# Exploring a nanobody's interface with a GST C-terminal domain-containing protein

Target, a GST C-terminal domain-containing protein from Cyanobacteriota: MEVKGGLFEILSKIKARPGLYIGRPSLSDLFIFLAGYKTARRELGIEPTVEEMRFYQEFHQFVEKKYNLHTSNAWAKIILLYCPDEKQGFERFFQLLEEFQQLGSQEIPADGIEDKEVIMSCVS

Starting nanobody: EVQLVESGGGLVQPGRSLTLSCAASGFSVSTALMGWYRQAPGKQRELVAAINGTNILYADSVKGRFTISRDNAKNSIYLQMNSLRPEDTALYYCAALYYDTPGRYWGQGTQVTVSS

Here is the predicted structure of the unmutated complex.
Amino acid sequence: MEVKGGLFEILSKIKARPGLYIGRPSLSDLFIFLAGYKTARRELGIEPTVEEMRFYQEFHQFVEKKYNLHTSNAWAKIILLYCPDEKQGFERFFQLLEEFQQLGSQEIPADGIEDKEVIMSCVS
Amino acid sequence: EVQLVESGGGLVQPGRSLTLSCAASGFSVSTALMGWYRQAPGKQRELVAAINGTNILYADSVKGRFTISRDNAKNSIYLQMNSLRPEDTALYYCAALYYDTPGRYWGQGTQVTVSS
């Protein structure tokens, strides 16, 4: 599932060429960039796609569950905590993003999937 | 003006205990994600223990032997290290990640050497 022009397209570009977009492969710099990206799109009246909204609403909890750590600090701080430096944090973010997106892309309603879990994950 | 000052390192024999302290200034330890890290010669710095609100985490290699704690009145965190082993030898760092700054603040480190 490729989203034309949006969060995941810019993330793919940043992953490939971090020097061009954020100056260096740094998790903290990426987080600040994404905060600015979200703000700019909101000010321009661009509505998030369903997939973007899922990221904004659920990625923090996904990271909290992955690391078994509950905090009001942003997911970037959680990831950075377990990494020796910003570059490895940057790389770890993209690994986690891929895992997160694979969970979302496998939402095909096969027999035996509990509706309560699906309903609870869609509460927004 | 964020500062982190570690103390309490030293040379100890295997099986003994040591307590590290980290005094913080410029922010409150109660609202930060605080951690102890260590770096052995030739290795990357690794997380040993972290404390955040009600959550405490330990690396598997130290679980059951080390205890992290926080004293909000002294704005400090501690690492109680029991049953020390030679592989615990490292430069130990206090770190803080708090809500309004990019990255992580580090102390200067305190050396722990465990040898017979």

The target's site combines helical residues, including Ser28, Lys77, Leu80, Leu81 and Tyr82, with loops spanning Asn68 to Asn73 and Cys83 to Asp85. All structures and outcomes here are computed rather than measured, so real binding may differ.

Numbering is sequential along each chain. Replaced residues belong to the nanobody, and their contact partners to the target. Each round is compared with the parent, the best design so far, which changes only where stated.

## Lysine in place of Leu57

Problem: What does a positive charge do in CDR2?

Solution: The modelled interface improves, making this the parent. Leucine rests against Leu69 and Tyr82, whereas lysine lies along Asn68 and hydrogen-bonds to the Tyr67 and Asn68 backbones. Its long, amine-tipped chain probably suits those carbonyls.

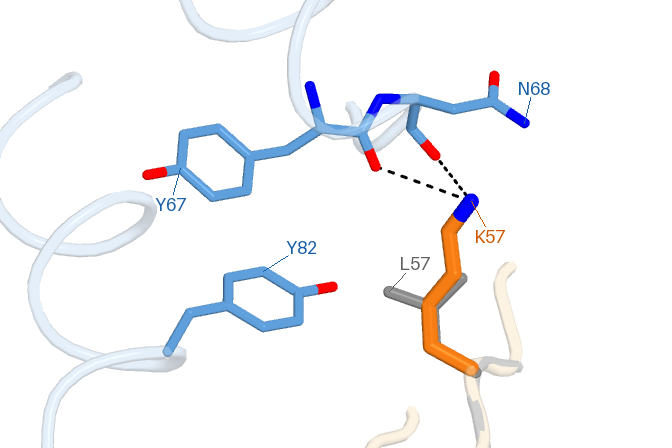
Lysine (orange) in place of Leu57 (gray, overlaid on the new pose), with target Tyr67, Asn68 and Tyr82 (blue). In every panel, a dashed line is a polar contact in that particular model; the text counts only contacts that most of the models share.

## Phenylalanine in place of Asn55, isoleucine in place of Arg104

Problem: How do hydrophobic replacements in CDR2 and CDR3 fare?

Solution: They are predicted to weaken binding greatly. In the parent, Asn55 touches Leu69, while Arg104 hydrogen-bonds to the backbones of Leu80, Cys83 and Pro84. Isoleucine's side chain cannot make such bonds, but the variant has no reliable pose to inspect.

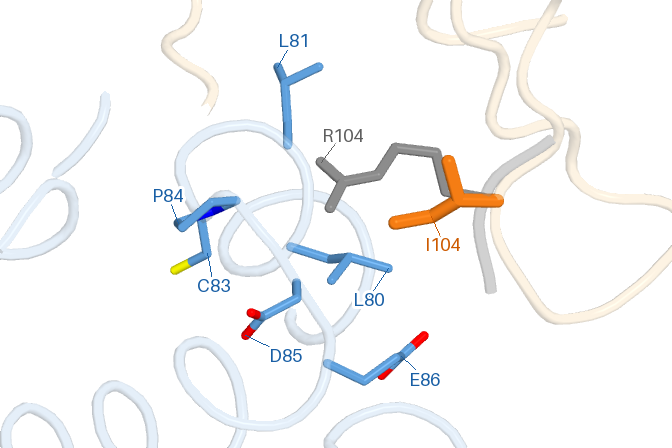
Isoleucine in place of Arg104, overlaid on the parent's pose near target Leu80, Cys83 and Pro84.

## Glutamine in place of Thr101, isoleucine in place of Arg104

Problem: What if that isoleucine accompanies a polar CDR3 replacement?

Solution: This is also a far poorer predicted binder, with uncertain placement. Thr101 bonds to Lys77 through its backbone, which glutamine could also offer, so suspicion falls on losing arginine.

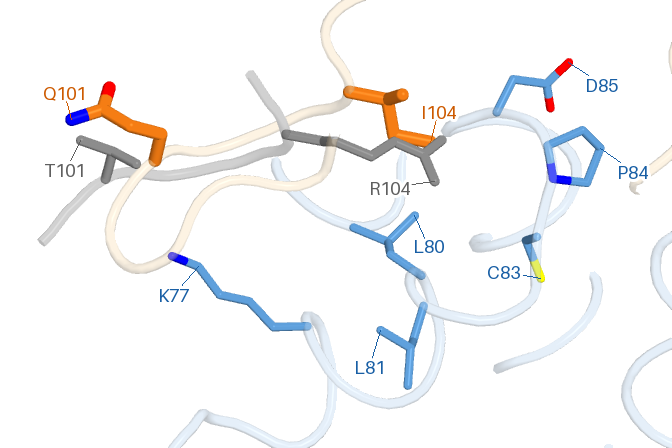
Glutamine and isoleucine in place of Thr101 and Arg104, near target Lys77, Leu80 and Pro84.

## Leucine in place of Tyr98, serine in place of Thr101

Problem: What follows from trimming two CDR3 side chains?

Solution: The pair is predicted to be helpful and joins the parent. Tyr98 only grazes Asn73 and Lys77, whereas Leu98 makes a backbone hydrogen bond to Lys77; Ser101 preserves threonine's. The loop may settle better, though neither replacement earns sole credit.

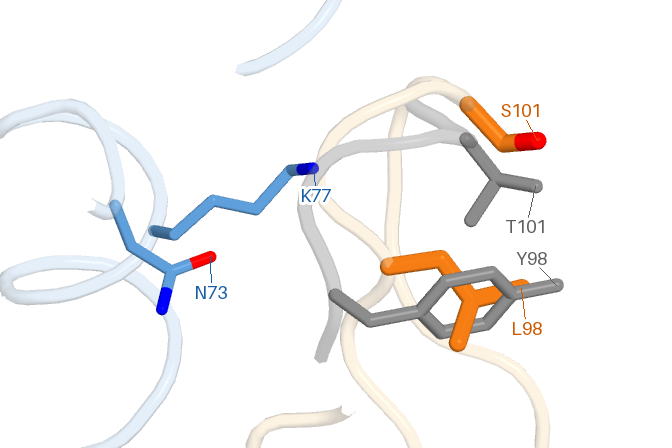
Leucine and serine in place of Tyr98 and Thr101, near target Asn73 and Lys77.

## Histidine in place of Lys57, lysine in place of Leu97

Problem: What happens when positive charge moves from CDR2 to CDR3?

Solution: The modelled interface deteriorates sharply, leaving no trustworthy pose. The parent's Lys57 engages Asn68 and Leu69, while Leu97 nestles against Lys77 and Leu80. A charge beside target Lys77 may be repelled.

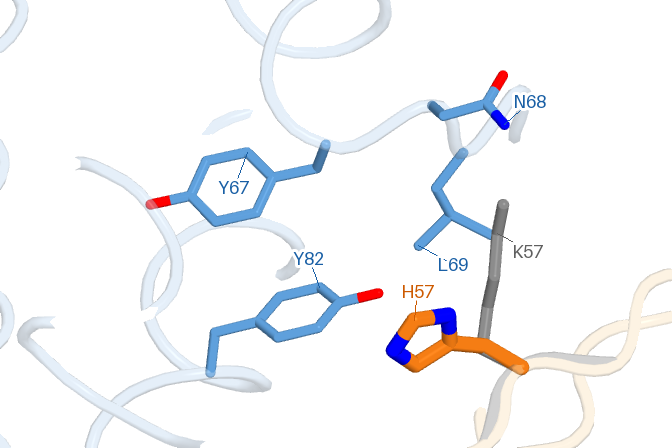
Histidine in place of Lys57, overlaid on the parent's pose near target Asn68 and Leu69.

## Tyrosine in place of Asn52

Problem: Does this CDR2 position suit an aromatic ring?

Solution: The replacement is predicted to be harmless, and the parent stays. Asparagine's hydrogen bond to Thr71 gives way to packing there and bonds to Ser72, apparently an even trade.

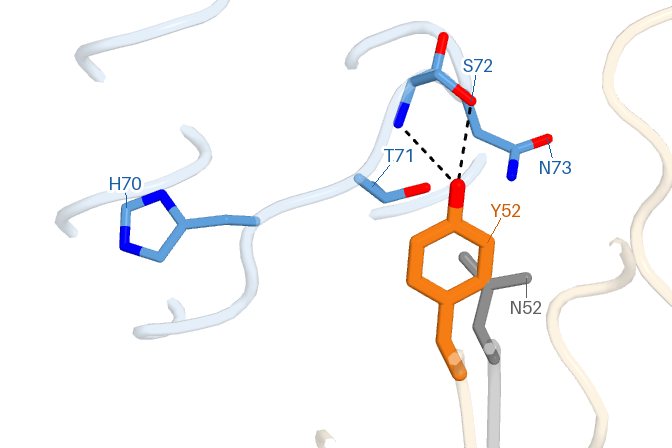
Tyrosine in place of Asn52, near target Thr71 and Ser72.

## Glutamine in place of Tyr99, leucine in place of Arg104

Problem: How does CDR3 respond to this pair?

Solution: It is predicted to diminish binding severely. Position 99 stays at the fringe, while Leu104 merely leans on Pro84, forfeiting arginine's bonds to the target backbone. New packing elsewhere seemingly cannot compensate.

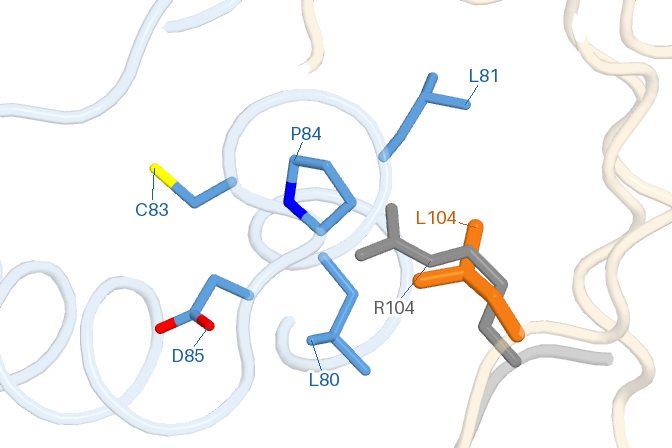
Leucine in place of Arg104, near target Leu80, Cys83 and Pro84.

## Valine in place of Leu97, threonine in place of Leu98

Problem: Do shorter, beta-branched residues suit CDR3?

Solution: The result is a much poorer predicted binder, without a dependable pose. Valine may fall short of Leu97's partners, Lys77 and Leu80, and branching may disturb Leu98's backbone bond to Lys77.

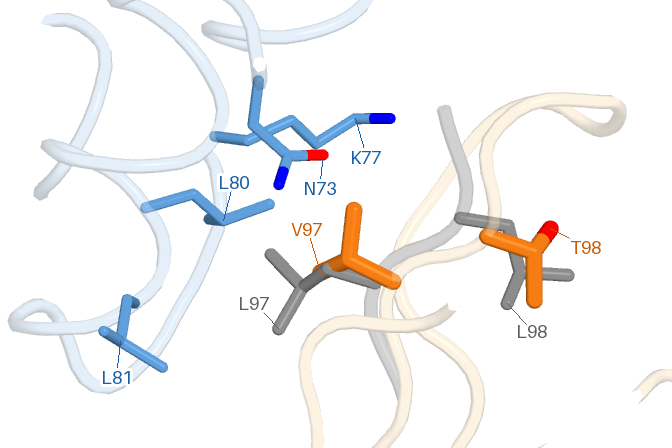
Valine and threonine in place of Leu97 and Leu98, overlaid on the parent's pose near target Lys77 and Leu80.

## Serine in place of Gly103

Problem: What does adding a small side chain to CDR3 do?

Solution: It is predicted to be very harmful. Glycine's backbone hydrogen-bonds to Ser28; serine hardly reaches that residue, which bonds to nanobody Pro102 instead. The loop may need glycine's compactness or backbone freedom.

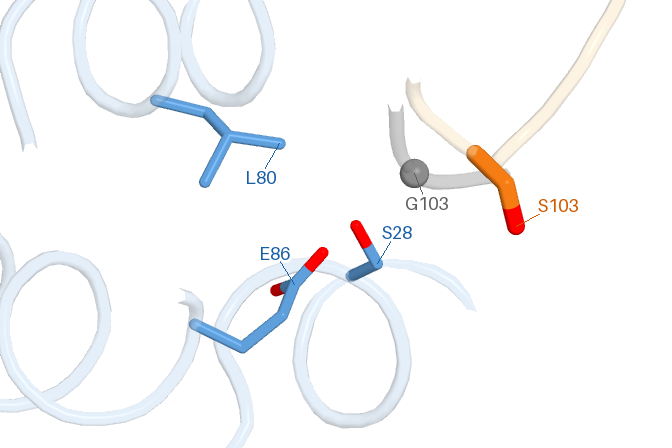
Serine in place of Gly103, near target Ser28.

## Glutamine in place of Leu98, arginine in place of Gly103

Problem: How do long polar residues fare in CDR3?

Solution: Predicted binding weakens greatly. Gln98 keeps the backbone bond to Lys77. Arg103 gains a salt bridge with Asp29, but loses glycine's bond to Ser28 and approaches the like-charged Arg24.

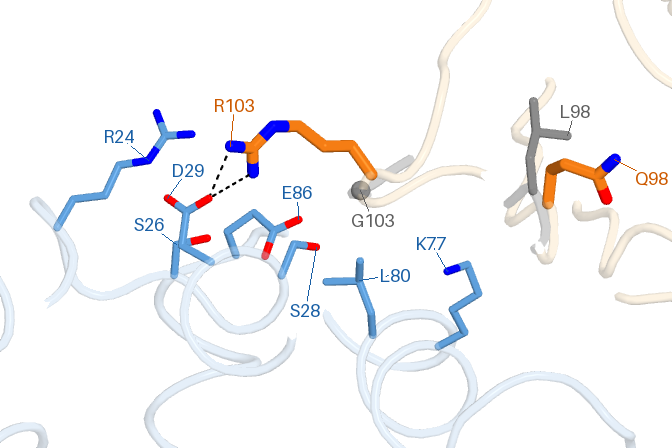
Glutamine and arginine in place of Leu98 and Gly103, near target Arg24, Asp29 and Lys77.

## Phenylalanine in place of Lys57, threonine in place of Ala59

Problem: What comes of this bulkier CDR2 pair?

Solution: The modelled interface deteriorates. Phenylalanine exchanges lysine's Asn68 bond and Leu69 contact for packing against Tyr82. Thr59 just brushes Val123, where alanine has no steady partner, and nanobody Tyr37 loses its packing against Leu81.

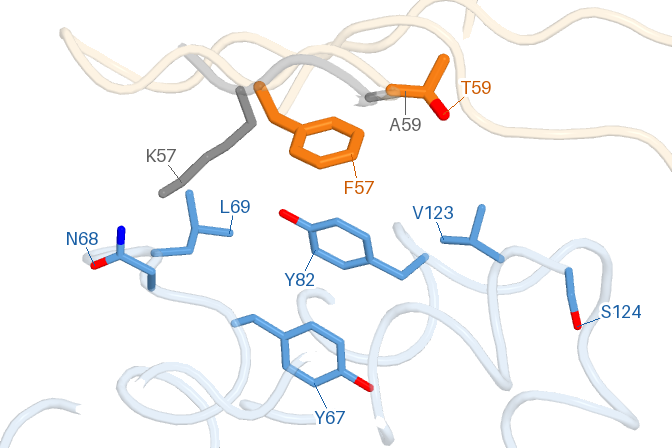
Phenylalanine and threonine in place of Lys57 and Ala59, near target Tyr82 and Val123.

## Tyrosine in place of Lys57

Problem: What about a ring bearing a hydroxyl?

Solution: Tyrosine makes a poorer predicted binder. It settles against Tyr82, and its hydroxyl does not reproduce lysine's bond to Asn68.

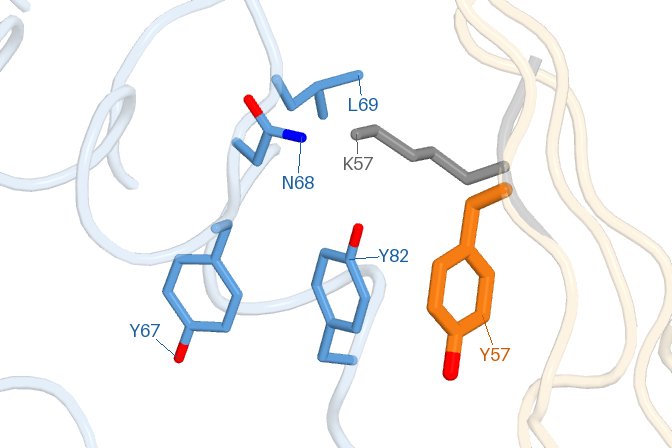
Tyrosine in place of Lys57, near target Asn68 and Tyr82.

## Aspartate in place of Leu97

Problem: Does an acid suit this CDR3 position?

Solution: It is predicted to diminish binding drastically, and no credible pose emerges. Although leucine's partners include the positive Lys77, this spot beside Leu80 appears to need nonpolar bulk more than an opposite charge.

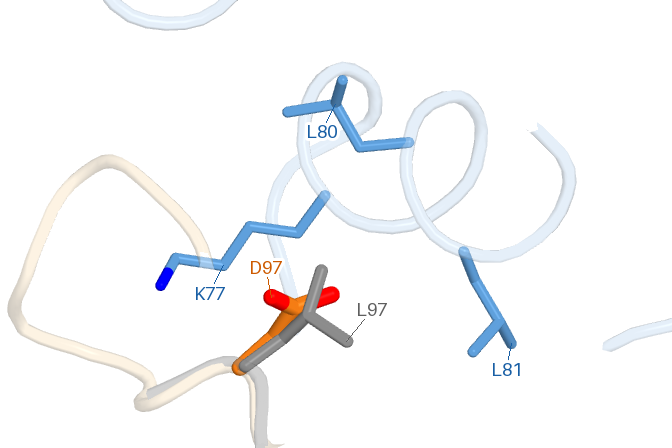
Aspartate in place of Leu97, near target Lys77, Leu80 and Leu81.

## Serine in place of Lys57

Problem: How does a small polar residue fare here?

Solution: The modelled interface deteriorates markedly. Serine hydrogen-bonds to Tyr82 but abandons Asn68 and Leu69, probably lacking both lysine's reach and a ring's packing surface.

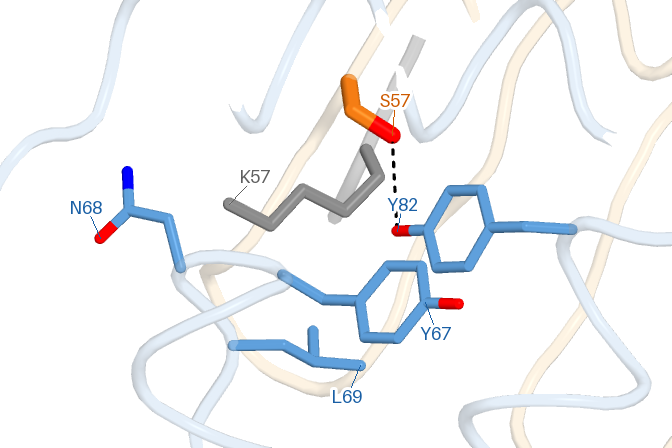
Serine in place of Lys57, near target Asn68, Leu69 and Tyr82.

## Tryptophan in place of Lys57

Problem: What does the largest side chain do?

Solution: It is predicted to weaken binding. Like phenylalanine and tyrosine, it trades Asn68 and Leu69 for Tyr82, suggesting that engaging the target loop matters more than bulk.

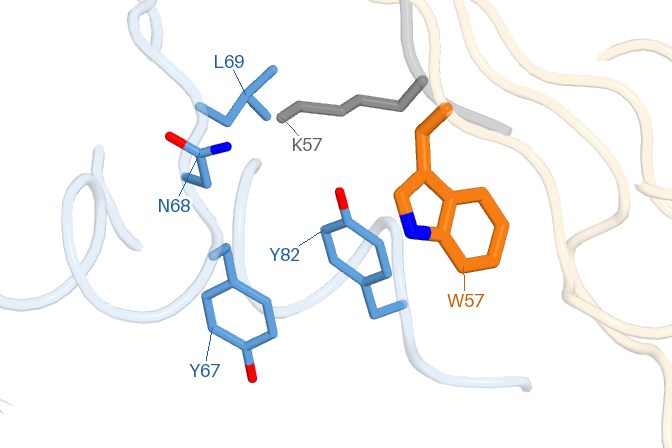
Tryptophan in place of Lys57, near target Asn68, Leu69 and Tyr82.

## Threonine in place of Asn52, tyrosine in place of Leu98

Problem: What if a CDR2 replacement accompanies tyrosine's return?

Solution: The combination is predicted to be harmful. Thr52 touches Leu69 instead of bonding to Thr71, and Tyr98 loses the backbone bond to Lys77. Despite new contacts elsewhere, nanobody Lys57 also loses its Asn68 bond.

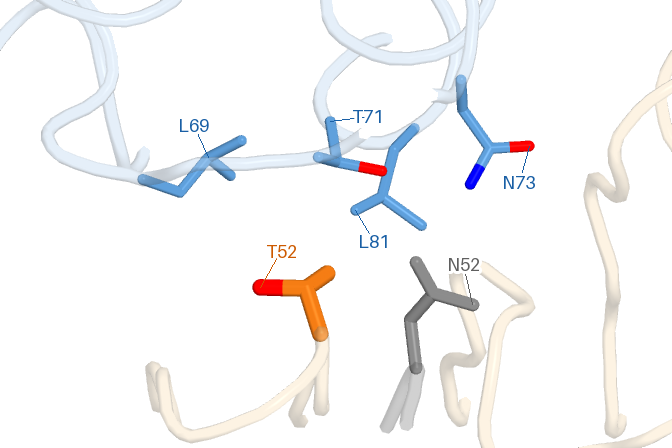
Threonine in place of Asn52, near target Leu69 and Thr71.

## Aspartate in place of Gly103

Problem: How does CDR3 take a negative charge here?

Solution: This is a far poorer predicted binder. The Ser28 bond disappears and aspartate finds no lasting partner. Nanobody Gln44, Leu47 and Lys57 also lose contacts, suggesting a wider shift.

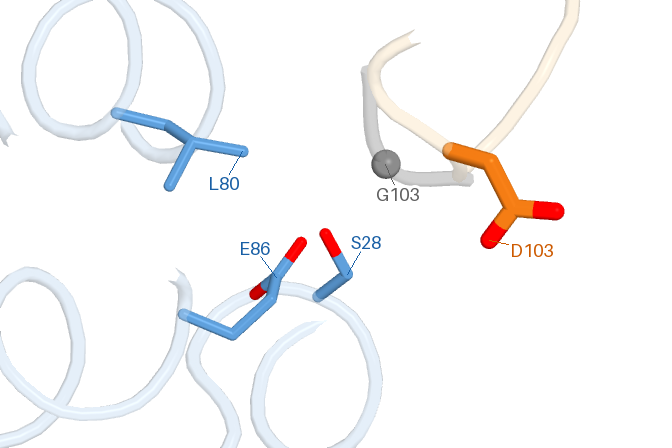
Aspartate in place of Gly103, near target Ser28 and Glu86.

## Glutamate in place of Asn52, arginine in place of Tyr99

Problem: What do new charges in CDR2 and CDR3 bring?

Solution: Together they are predicted to boost binding, and both join the parent. Glu52 keeps the Thr71 bond, adds packing there and bonds to Asn73. Arg99 makes a backbone bond to Asn73, which tyrosine only skims. These shared gains apparently outweigh nanobody Asn55 losing contact with Leu69.

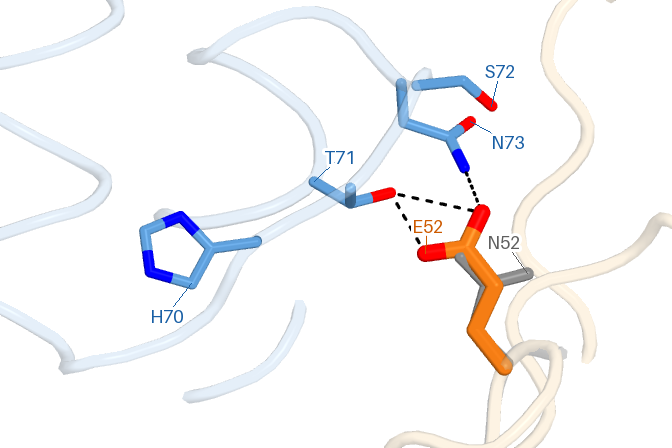
Glutamate in place of Asn52, near target Thr71 and Asn73.

## Asparagine in place of Leu97, aspartate in place of Ser101

Problem: How does a more polar CDR3 fare?

Solution: The modelled interface deteriorates greatly. Asp101 retains the backbone bond to Lys77, but Asn97 scarcely meets Lys77, Leu80 and Leu81, where leucine fits closely. Lost hydrophobic packing is the likelier cause.

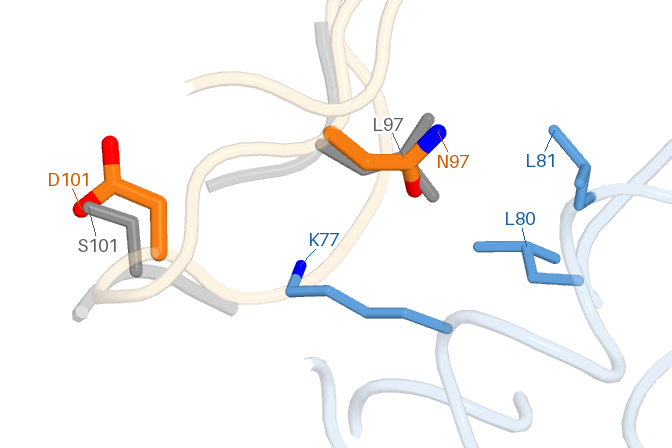
Asparagine and aspartate in place of Leu97 and Ser101, near target Lys77, Leu80 and Leu81.

## What this target wants

The best design overall: EVQLVESGGGLVQPGRSLTLSCAASGFSVSTALMGWYRQAPGKQRELVAAIEGTNIKYADSVKGRFTISRDNAKNSIYLQMNSLRPEDTALYYCAALLRDSPGRYWGQGTQVTVSS

Carrying Glu52, Lys57, Leu98, Arg99 and Ser101, it is a far better predicted binder than the start, with a confidently modelled interface.

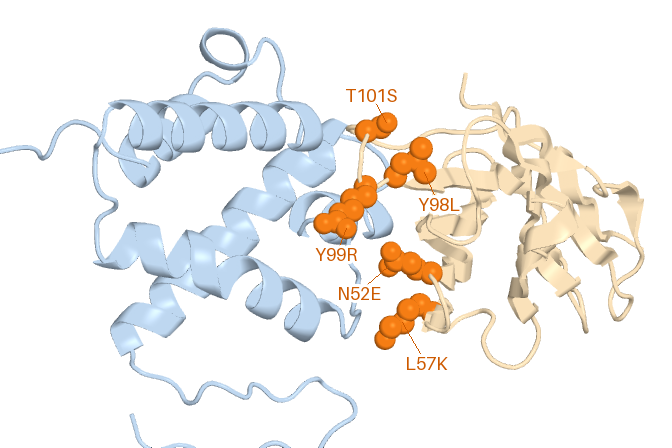
The final complex, with the target pale blue, the nanobody pale orange and the replaced side chains as orange spheres.

The predictions favor hydrophobic packing around target Leu81, supplied by nanobody Leu33, Tyr37, Leu47, Ala50 and Leu97. Of these, only Leu97 is varied, and every variant with a shorter, polar or charged residue there fares much worse.

Around that core, they favor hydrogen bonds: Lys57 to the Asn68 backbone, Gly103 to Ser28, and Arg104 to the backbones of Leu80, Cys83 and Pro84. They also favor a longer polar residue at 52 facing Thr71 and Asn73, and CDR3 backbone bonds from Leu98, Arg99 and Ser101, though these replacements arrive in pairs.

The predictions argue against rings or serine at 57, added side chains at 103, and hydrophobic residues at 104, the last seen only alongside other replacements.